# Fitting a minibinder to the ribonuclease P protein

A surface that mixes arginines and lysines with exposed tyrosines poses a double problem: a binder has to accommodate positive charge while covering aromatic rings and the greasy stems of long side chains. Our target, the ribonuclease P protein component from Bacillota, offers such a site.

Target sequence: MNKKTTLKLNRDFRRLYYKGSSAVHPLIVTYASKNRLGYNRIGITVTKKIGKAVCRNRCKRIIRAAFAQVNTQIEQGWDFVFVARMKTPQAKSTELEPVLKKQIQSLTRPDKSKPNANPAKAKGRSPKKNLPKGQKASEHRGAAREQ

The starting minibinder, 94 residues long: MEEARILLREYYRDLGADLTDRHADALIDLMRRMGYGRESFRRIYERYGRRGNFNEEFYNEMHQMFIEMIAELSEAQHEEYQRILREIREDNAQ

Predicted starting complex, target first:
């Protein structure tokens, strides 16, 4: 993962939590939203309740390693945020990989009902696309905290 | 409570969403059940909201409270949270 594939700005995280679809597992919460970049970006959130800096850094390493493996097998063009849970620092990245893969496959599945969204424009209303685009994220130590 | 509504309306306004009282109250009720009650919001309100002083630190403190909640949601509570957010998005897209 390089700097282009990392969400950094606190606002980008907040938008993903608001707009994204999500899945919950005891080891991780995953948020996903389609982007327009052609590649995947990730942000990682680890709250201070998880533990001290060593513990939080372990969570980040586990999540990054798991995602790096999964990223070769999933669709590109998505922003993800992974939220560590209390059990995350006790897991191995190999345990997290199948969880992330299943969650991401579910969250990025095409919605077959989308094609019927546009015929009502003649009545003065149309659905708006709310997909994230072109935003860069800034990541700071210990989650999305900002001062 | 009105203090919490003020804070939540500004937090989501910054994300491009206008909250009705119904939206804000649903979030407040969920957050209270997760342990983020009147005192949590009052502390933030006194520092930032009382004078409309919504700076970067305000958004970061609100954000921190939300991510702590998200990390602890049960599956049922997460579904409730997502339902509330969907209603906000739908009302703002219309």
């Amino acid at each position: 993962m390089n700097k282009k594939t990392t969400l950094k700005l606190n606002r980008d995280f907040r938008r993903l939590y608001y707009k994204g679809s999500s899945a919950v597992h005891p080891l991780i919460v995953t948020y996903a939203s389609k982007n327009r970049l052609g590649y995947n970006r990730i942000g990682i959130t680890v709250t201070k309740k998880i533990g001290k800096a060593v513990c939080r850094n372990r969570c980040k390493r586990i999540i990054r390693a798991a995602f790096a493996q999964v990223n070769t097998q999933i669709e590109q063009g998505w922003d993800f945020v992974f939220v560590a849970r209390m059990k995350t620092p006790q897991a191995k990245s190999t345990e997290l990989e199948p969880v992330l893969k299943k969650q991401i496959q579910s969250l990025t599945r095409p919605d077959k009902s989308k094609p019927n969204a546009n015929p009502a424009k003649a009545k003065g209303r149309s659905p708006k696309k709310n997909l994230p685009k072109g935003q860069k994220a800034s990541e700071h130590r210990g989650a999305a905290r900002e001062q | 409570m009105e203090e919490a509504r003020i804070l939540l309306r500004e937090y989501y306004r910054d994300l491009g969403a206008d909250l009705t009282d119904r939206h804000a109250d649903a979030l407040i009720d969920l957050m209270r059940r997760m342990g983020y009650g009147r005192e949590s919001f009052r502390r933030i309100y006194e520092r930032y909201g009382r004078r409309g002083n919504f700076n970067e630190e305000f958004y970061n403190e609100m954000h921190q409270m939300f991510i702590e909640m998200i990390a602890e949601l049960s599956e049922a509570q997460h579904e409730e949270y997502q339902r509330i957010l969907r209603e906000i998005r739908e009302d703002n897209a219309q």

Every structure here, and every effect on binding, comes from computation rather than experiment.

The binder's helix 1 lies against target Arg11, Arg14, Arg15 and Tyr18. Helix 4 runs from target Asn10 across a sheet toward Lys49, and helix 5 reaches target Tyr18 and Ser22. Each round makes substitutions in the best binder so far, called the reference, and they carry forward only if they improve on it.

## Helices 1 and 4 and the basic surface

Round 1. Are leucine 15 to alanine and alanine 71 to isoleucine predicted to strengthen or weaken binding?

Result: They are predicted to weaken it. Leu15 rests against target Arg14, Arg15 and Tyr18, whereas alanine reaches only the tyrosine. Ile71 meets target Lys49, but the backbone hydrogen bond to target Arg85 disappears as the binder shifts. Either substitution could be responsible.

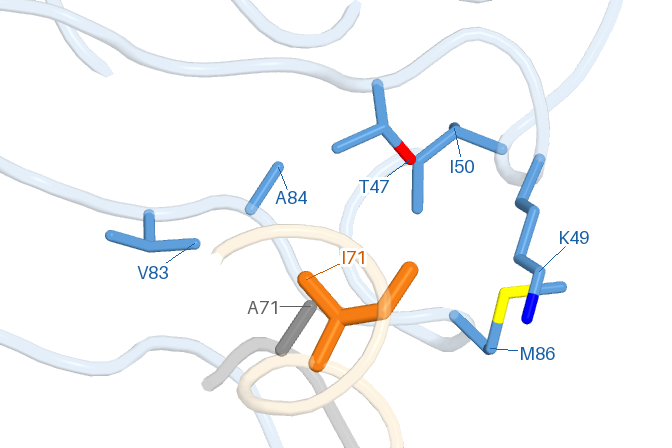
Alanine 71 to isoleucine near target Thr47, Lys49 and Val83, with the old side chain gray, the new one orange and target residues blue. The close-ups each come from a single predicted structure, whose polar contacts are dashed; the text follows the consensus of the predictions, so the two can differ.

Round 2. Do alanine 26 to aspartate, glutamate 57 to alanine and glutamine 64 to glutamate improve on the reference?

Result: No, predicted binding is on par. None of the original residues holds a steady contact, and Glu64 only grazes target Lys48.

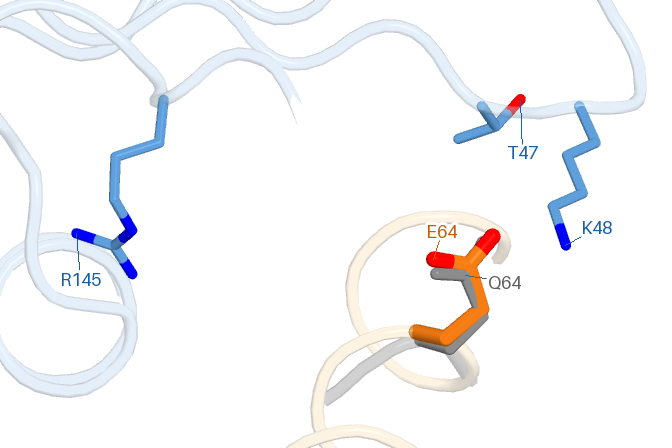
Glutamine 64 to glutamate near target Thr47 and Lys48.

Round 3. Do leucine 15 to tryptophan and glutamate 68 to glutamine enhance binding?

Result: No, they greatly reduce predicted binding. Both positions keep their partners, but the binder moves, and its Asp14 loses a salt bridge and a backbone hydrogen bond to target Arg11. The bulky indole may displace helix 1, though the lost charge at 68 could also matter.

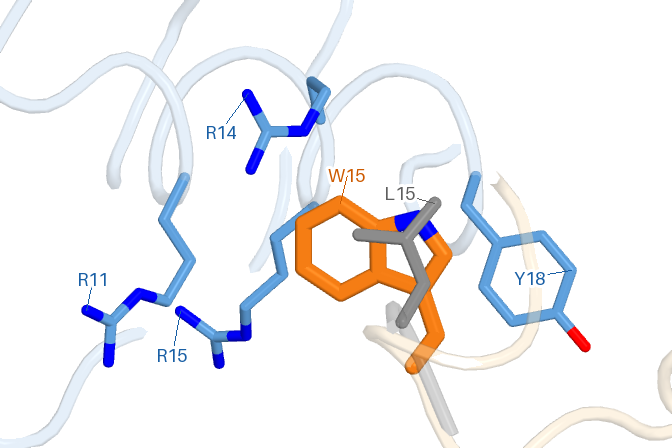
Leucine 15 to tryptophan among target Arg11, Arg14, Arg15 and Tyr18.

Round 4. Is complex formation favoured or disfavoured by glutamate 57 to proline and asparagine 60 to aspartate?

Result: Neither; predicted formation is essentially unaffected. Position 57 has no steady partner, and aspartate, shaped much like asparagine, preserves the hydrogen bond to target Asn10.

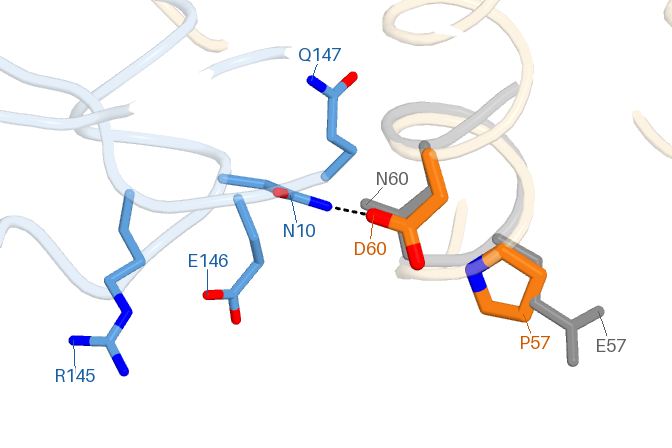
Asparagine 60 to aspartate and glutamate 57 to proline, with target Asn10 and Arg145.

Round 5. If we change tyrosine 11 to arginine, leucine 15 to tryptophan and tyrosine 59 to lysine, does binding suffer?

Result: Yes, predicted binding suffers badly. Both tyrosines lie against target Arg14; the new lysine keeps that contact, but the new arginine does not. Trp15 retains leucine's partners. The binder shifts and its Asp14 loses its salt bridges, although binder Glu56 and Asn60 pick up target Arg14. Added positive charge and bulk plausibly suit this basic patch poorly.

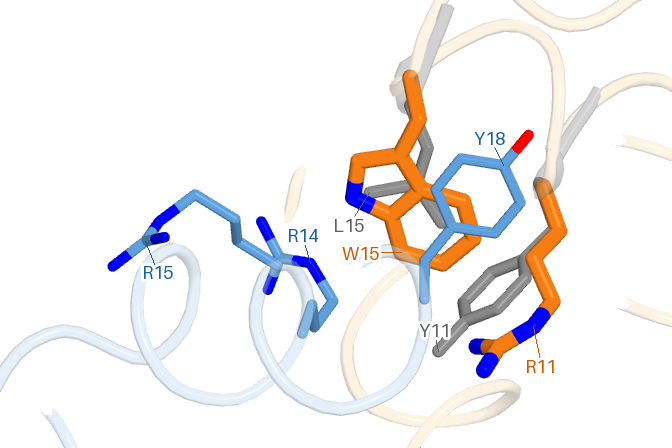
Leucine 15 to tryptophan and tyrosine 11 to arginine, with target Arg14, Arg15 and Tyr18.

## Around the target's Tyr18

Round 6. Are alanine 17 to glycine and alanine 93 to lysine predicted to strengthen or weaken binding?

Result: Neither; predicted binding stays about the same. Without alanine's methyl group, Gly17 merely brushes target Tyr18, which suggests that this small contact is dispensable. Position 93 has no lasting contact either way.

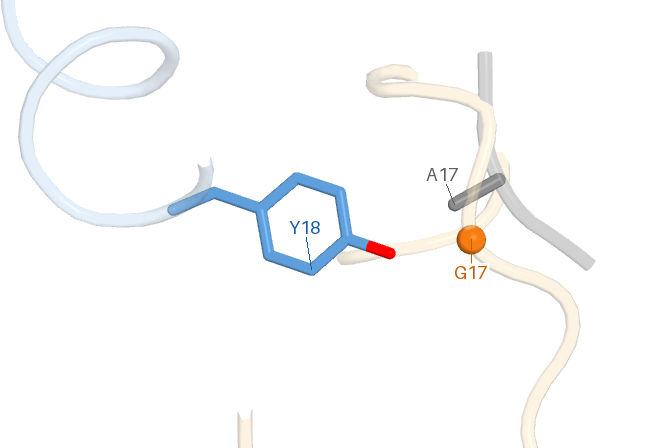
Alanine 17 to glycine beside target Tyr18.

Round 7. Is glutamine 64 to asparagine with leucine 85 to isoleucine an improvement over the reference?

Result: No, the two are on par in modelled binding. Isoleucine covers target Tyr18 as its isomer leucine does, and position 64 stays unengaged. The binder resettles, gaining and losing some packing elsewhere.

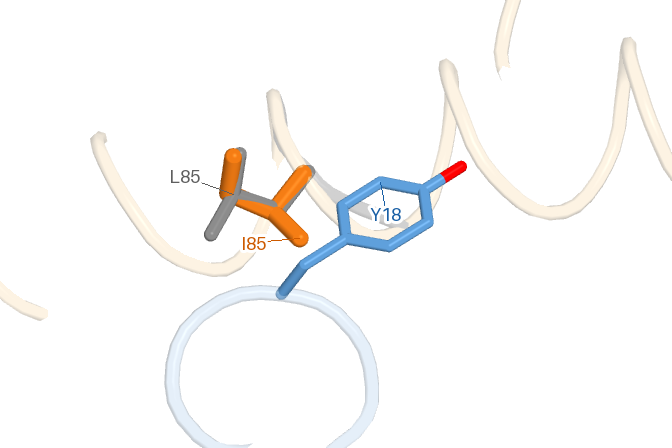
Leucine 85 to isoleucine beside target Tyr18.

## Helix 4, its loop and the target's sheet

Round 8. Do glutamate 10 to alanine, glutamate 61 to alanine and leucine 73 to serine enhance binding?

Result: Yes, they enhance predicted binding, and this variant becomes the reference. Positions 10 and 61 have no steady contacts, and Ser73 keeps the backbone hydrogen bond to target Arg85. Elsewhere, binder Glu68 gains a salt bridge with target Lys49, and binder His78 settles against target Tyr31. The benefit looks indirect and cannot be assigned to one substitution.

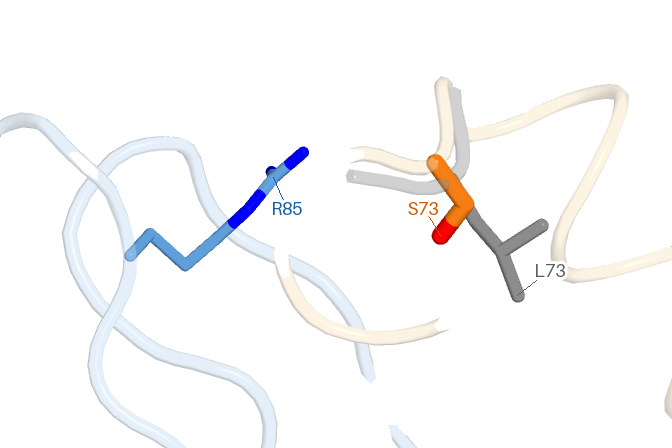
Leucine 73 to serine beside target Arg85.

Round 9. Is complex formation favoured or disfavoured by asparagine 60 to tyrosine and isoleucine 67 to methionine?

Result: Neither; computed binding is about the same. Tyr60 gives up the hydrogen bond to target Asn10, and Met67 keeps target Tyr17 and Thr45 but leaves Thr47. Binder Glu68 also loses its salt bridge. The contacts do not explain why these losses cost so little.

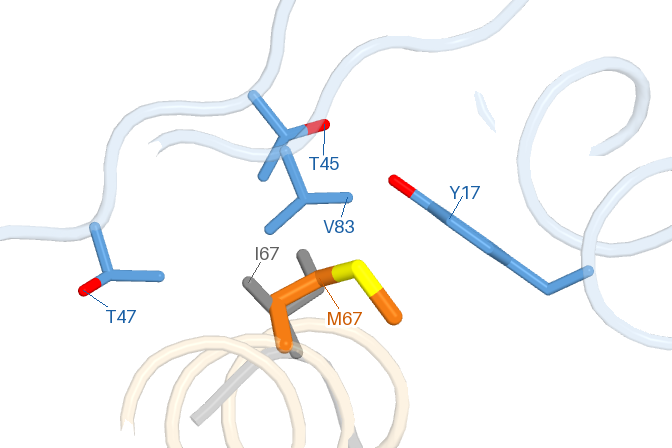
Isoleucine 67 to methionine near target Tyr17, Thr45, Thr47 and Val83.

Round 10. Would binding suffer with glutamate 68 to tryptophan, alanine 71 to aspartate and serine 73 to glutamate?

Result: Yes, it is predicted to suffer greatly. Trp68 lies against target Lys49 but cannot pair with its charge. Asp71 hydrogen-bonds to target Thr47 and loses the backbone bond to target Arg85, while Glu73 keeps its own. The binder shifts, perhaps because the larger residues at 68 and 71 fit awkwardly.

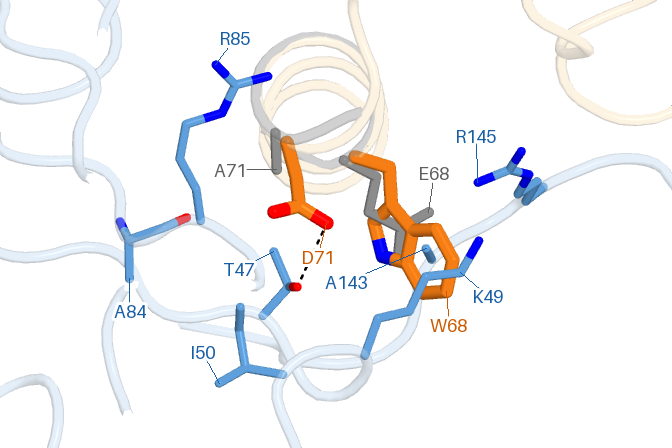
Alanine 71 to aspartate and glutamate 68 to tryptophan, with target Thr47, Lys49 and Arg85.

Round 11. Are tyrosine 11 to arginine and isoleucine 70 to leucine predicted to strengthen or weaken binding?

Result: They are predicted to weaken it. Position 11 again lets go of target Arg14. Ile70 spans target Tyr17, Val29, Tyr31 and Val83, whereas leucine, branching farther from the backbone, holds only the tyrosines. Either loss of packing could account for the drop.

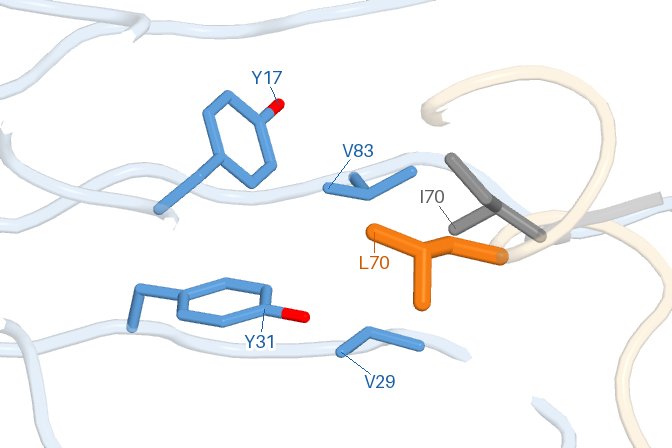
Isoleucine 70 to leucine among target Tyr17, Val29, Tyr31 and Val83.

Round 12. Do isoleucine 67 to leucine and glutamate 68 to glutamine improve on the reference?

Result: No, predicted binding takes a step backward. Leu67 loses target Thr47, and neutral Gln68 loses both packing and charge pairing with target Lys49. Round 9 tolerates similar losses, so the salt bridge alone is an unlikely explanation.

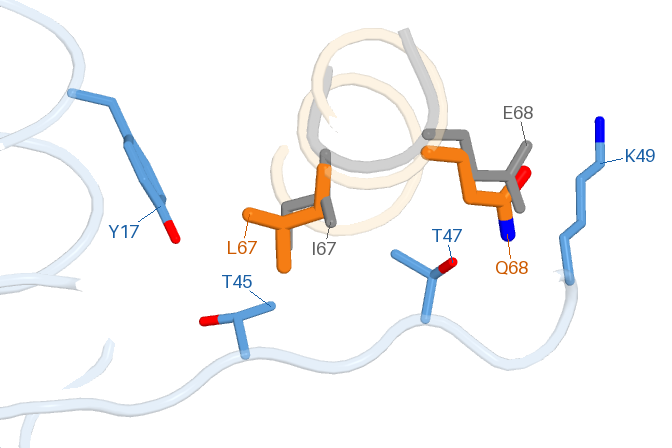
Isoleucine 67 to leucine and glutamate 68 to glutamine, with target Tyr17, Thr45, Thr47 and Lys49.

Round 13. Do arginine 32 to glutamate and isoleucine 67 to alanine enhance binding?

Result: Yes, they enhance modelled binding, and both join the reference. Ala67 only skims target Tyr17, Thr45 and Thr47, where isoleucine packs, and binder Glu68 loses its salt bridge. However, binder His63 gains a hydrogen bond to target Tyr17, possibly because alanine leaves room. Position 32 has no steady partner, but its charge reversal may suit so basic a target. The two effects cannot be separated.

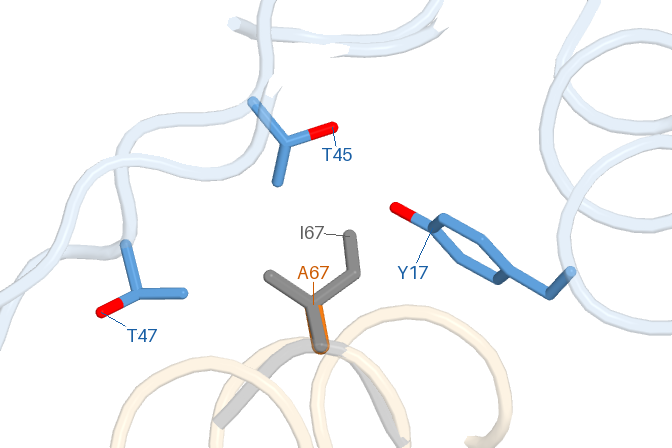
Isoleucine 67 to alanine near target Tyr17, Thr45 and Thr47.

## Helix 5 and the groove around the target's helix

Round 14. Is complex formation favoured or disfavoured by glutamine 82 to asparagine and glutamine 94 to arginine?

Result: Neither; the prediction hardly moves. Asn82 turns a glancing contact with target Ser22 into a hydrogen bond, while position 94 loses touch with target Lys128. These changes may cancel, or both may matter little.

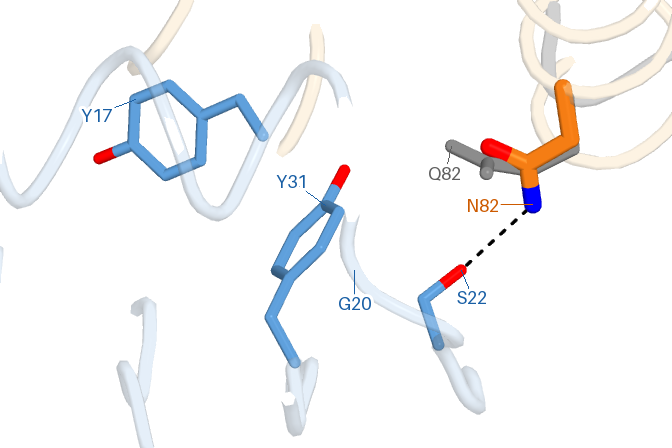
Glutamine 82 to asparagine near target Tyr17, Gly20, Ser22 and Tyr31.

Round 15. If we change alanine 17 to tyrosine, asparagine 60 to serine and glutamate 90 to asparagine, does binding suffer?

Result: Yes, predicted binding falls steeply. The binder's new tyrosine contacts target Tyr18, as alanine does, but binder Leu15 loses that ring, suggesting crowding. Ser60 scarcely reaches target Asn10, a loss tolerated in round 9. Position 90 has no steady contact, though it does shed a negative charge.

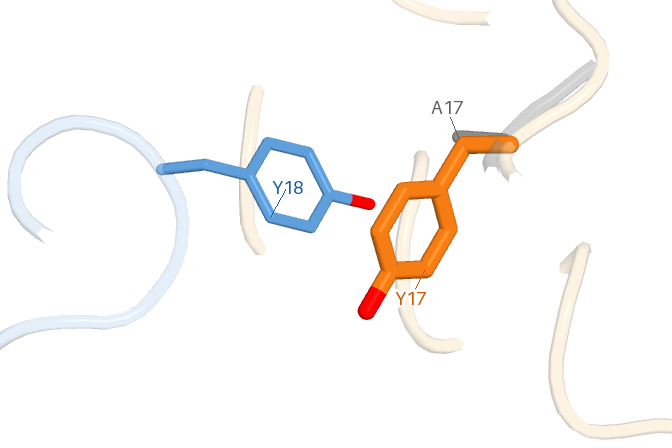
Alanine 17 to tyrosine beside target Tyr18.

Round 16. Are leucine 15 to glutamate, alanine 71 to glutamate and arginine 89 to aspartate predicted to strengthen or weaken binding?

Result: They are predicted to weaken it severely, and the complex is too uncertain for its contacts to be read. In the reference, Leu15 and Arg89 both lean on target Tyr18, and Ala71 bonds to target Arg85. Complementary charge apparently cannot replace these close fits.

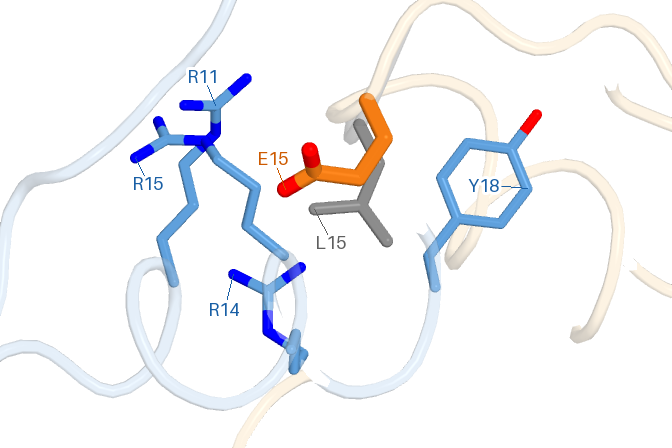
Leucine 15 to glutamate, overlaid on the reference pose, with target Arg11, Arg14, Arg15 and Tyr18.

Round 17. Is tyrosine 12 to alanine with tyrosine 59 to phenylalanine an improvement over the reference?

Result: No, it is a large step backward in predicted binding. Ala12 cannot reach target Tyr18 as tyrosine does, while Phe59 stays against target Arg14. Binder His63 also loses its hydrogen bond to target Tyr17. The missing ring at 12 is the likelier cause, but the missing hydroxyl at 59 may contribute.

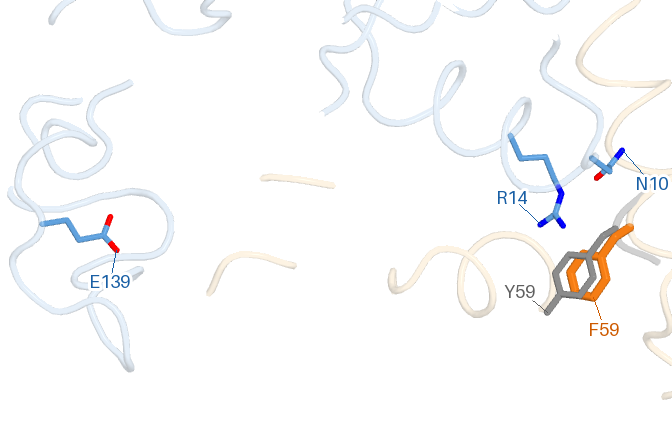
Tyrosine 59 to phenylalanine near target Asn10 and Arg14.

## What this target wants

The best design comes from round 13 and is predicted to bind far better than the start. It carries glutamate 10 to alanine, arginine 32 to glutamate, glutamate 61 to alanine, isoleucine 67 to alanine and leucine 73 to serine.

Final sequence: MEEARILLRAYYRDLGADLTDRHADALIDLMERMGYGRESFRRIYERYGRRGNFNEEFYNAMHQMFAEMIAESSEAQHEEYQRILREIREDNAQ

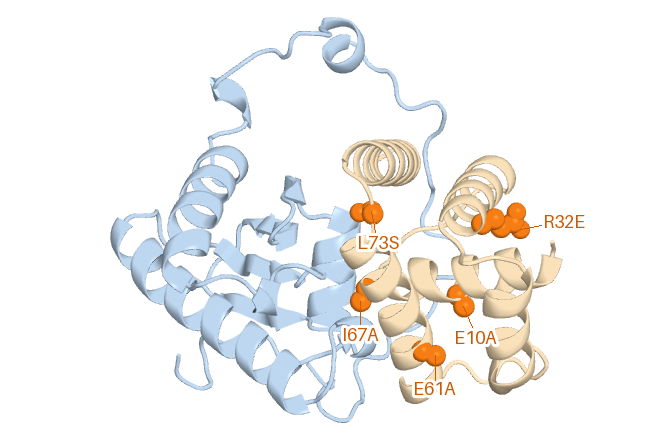
The final complex, with the target pale blue, the binder pale orange and side chains that differ from the start as orange spheres.

Because substitutions always come in groups, lessons about single positions are inferences. The predictions favour surrounding target Tyr18 with the binder's aromatic Tyr12, medium-sized Leu15, a small residue at 17, aliphatic residues at 85 and 88, and the long Arg89. They also favour binder Tyr11 and Tyr59 against target Arg14, with binder Asp14 pairing with the nearby arginines.

Toward the sheet, the favoured binder has His63 for hydrogen bonding, a small Ala67 and a branched Ile70. Its Ala71 and Ser73 offer backbone bonds to target Arg85, and its glutamates at 68 and 72 sit beside target Lys49. Binder positions 57, 60 and 64 tolerate some variety.

The predictions argue against tryptophan, alanine or glutamate at binder position 15, arginine at 11, removing the ring at 12, and enlarging 17 or 71. Even on this positive surface, they favour preserving close packing over replacing it with negative charge.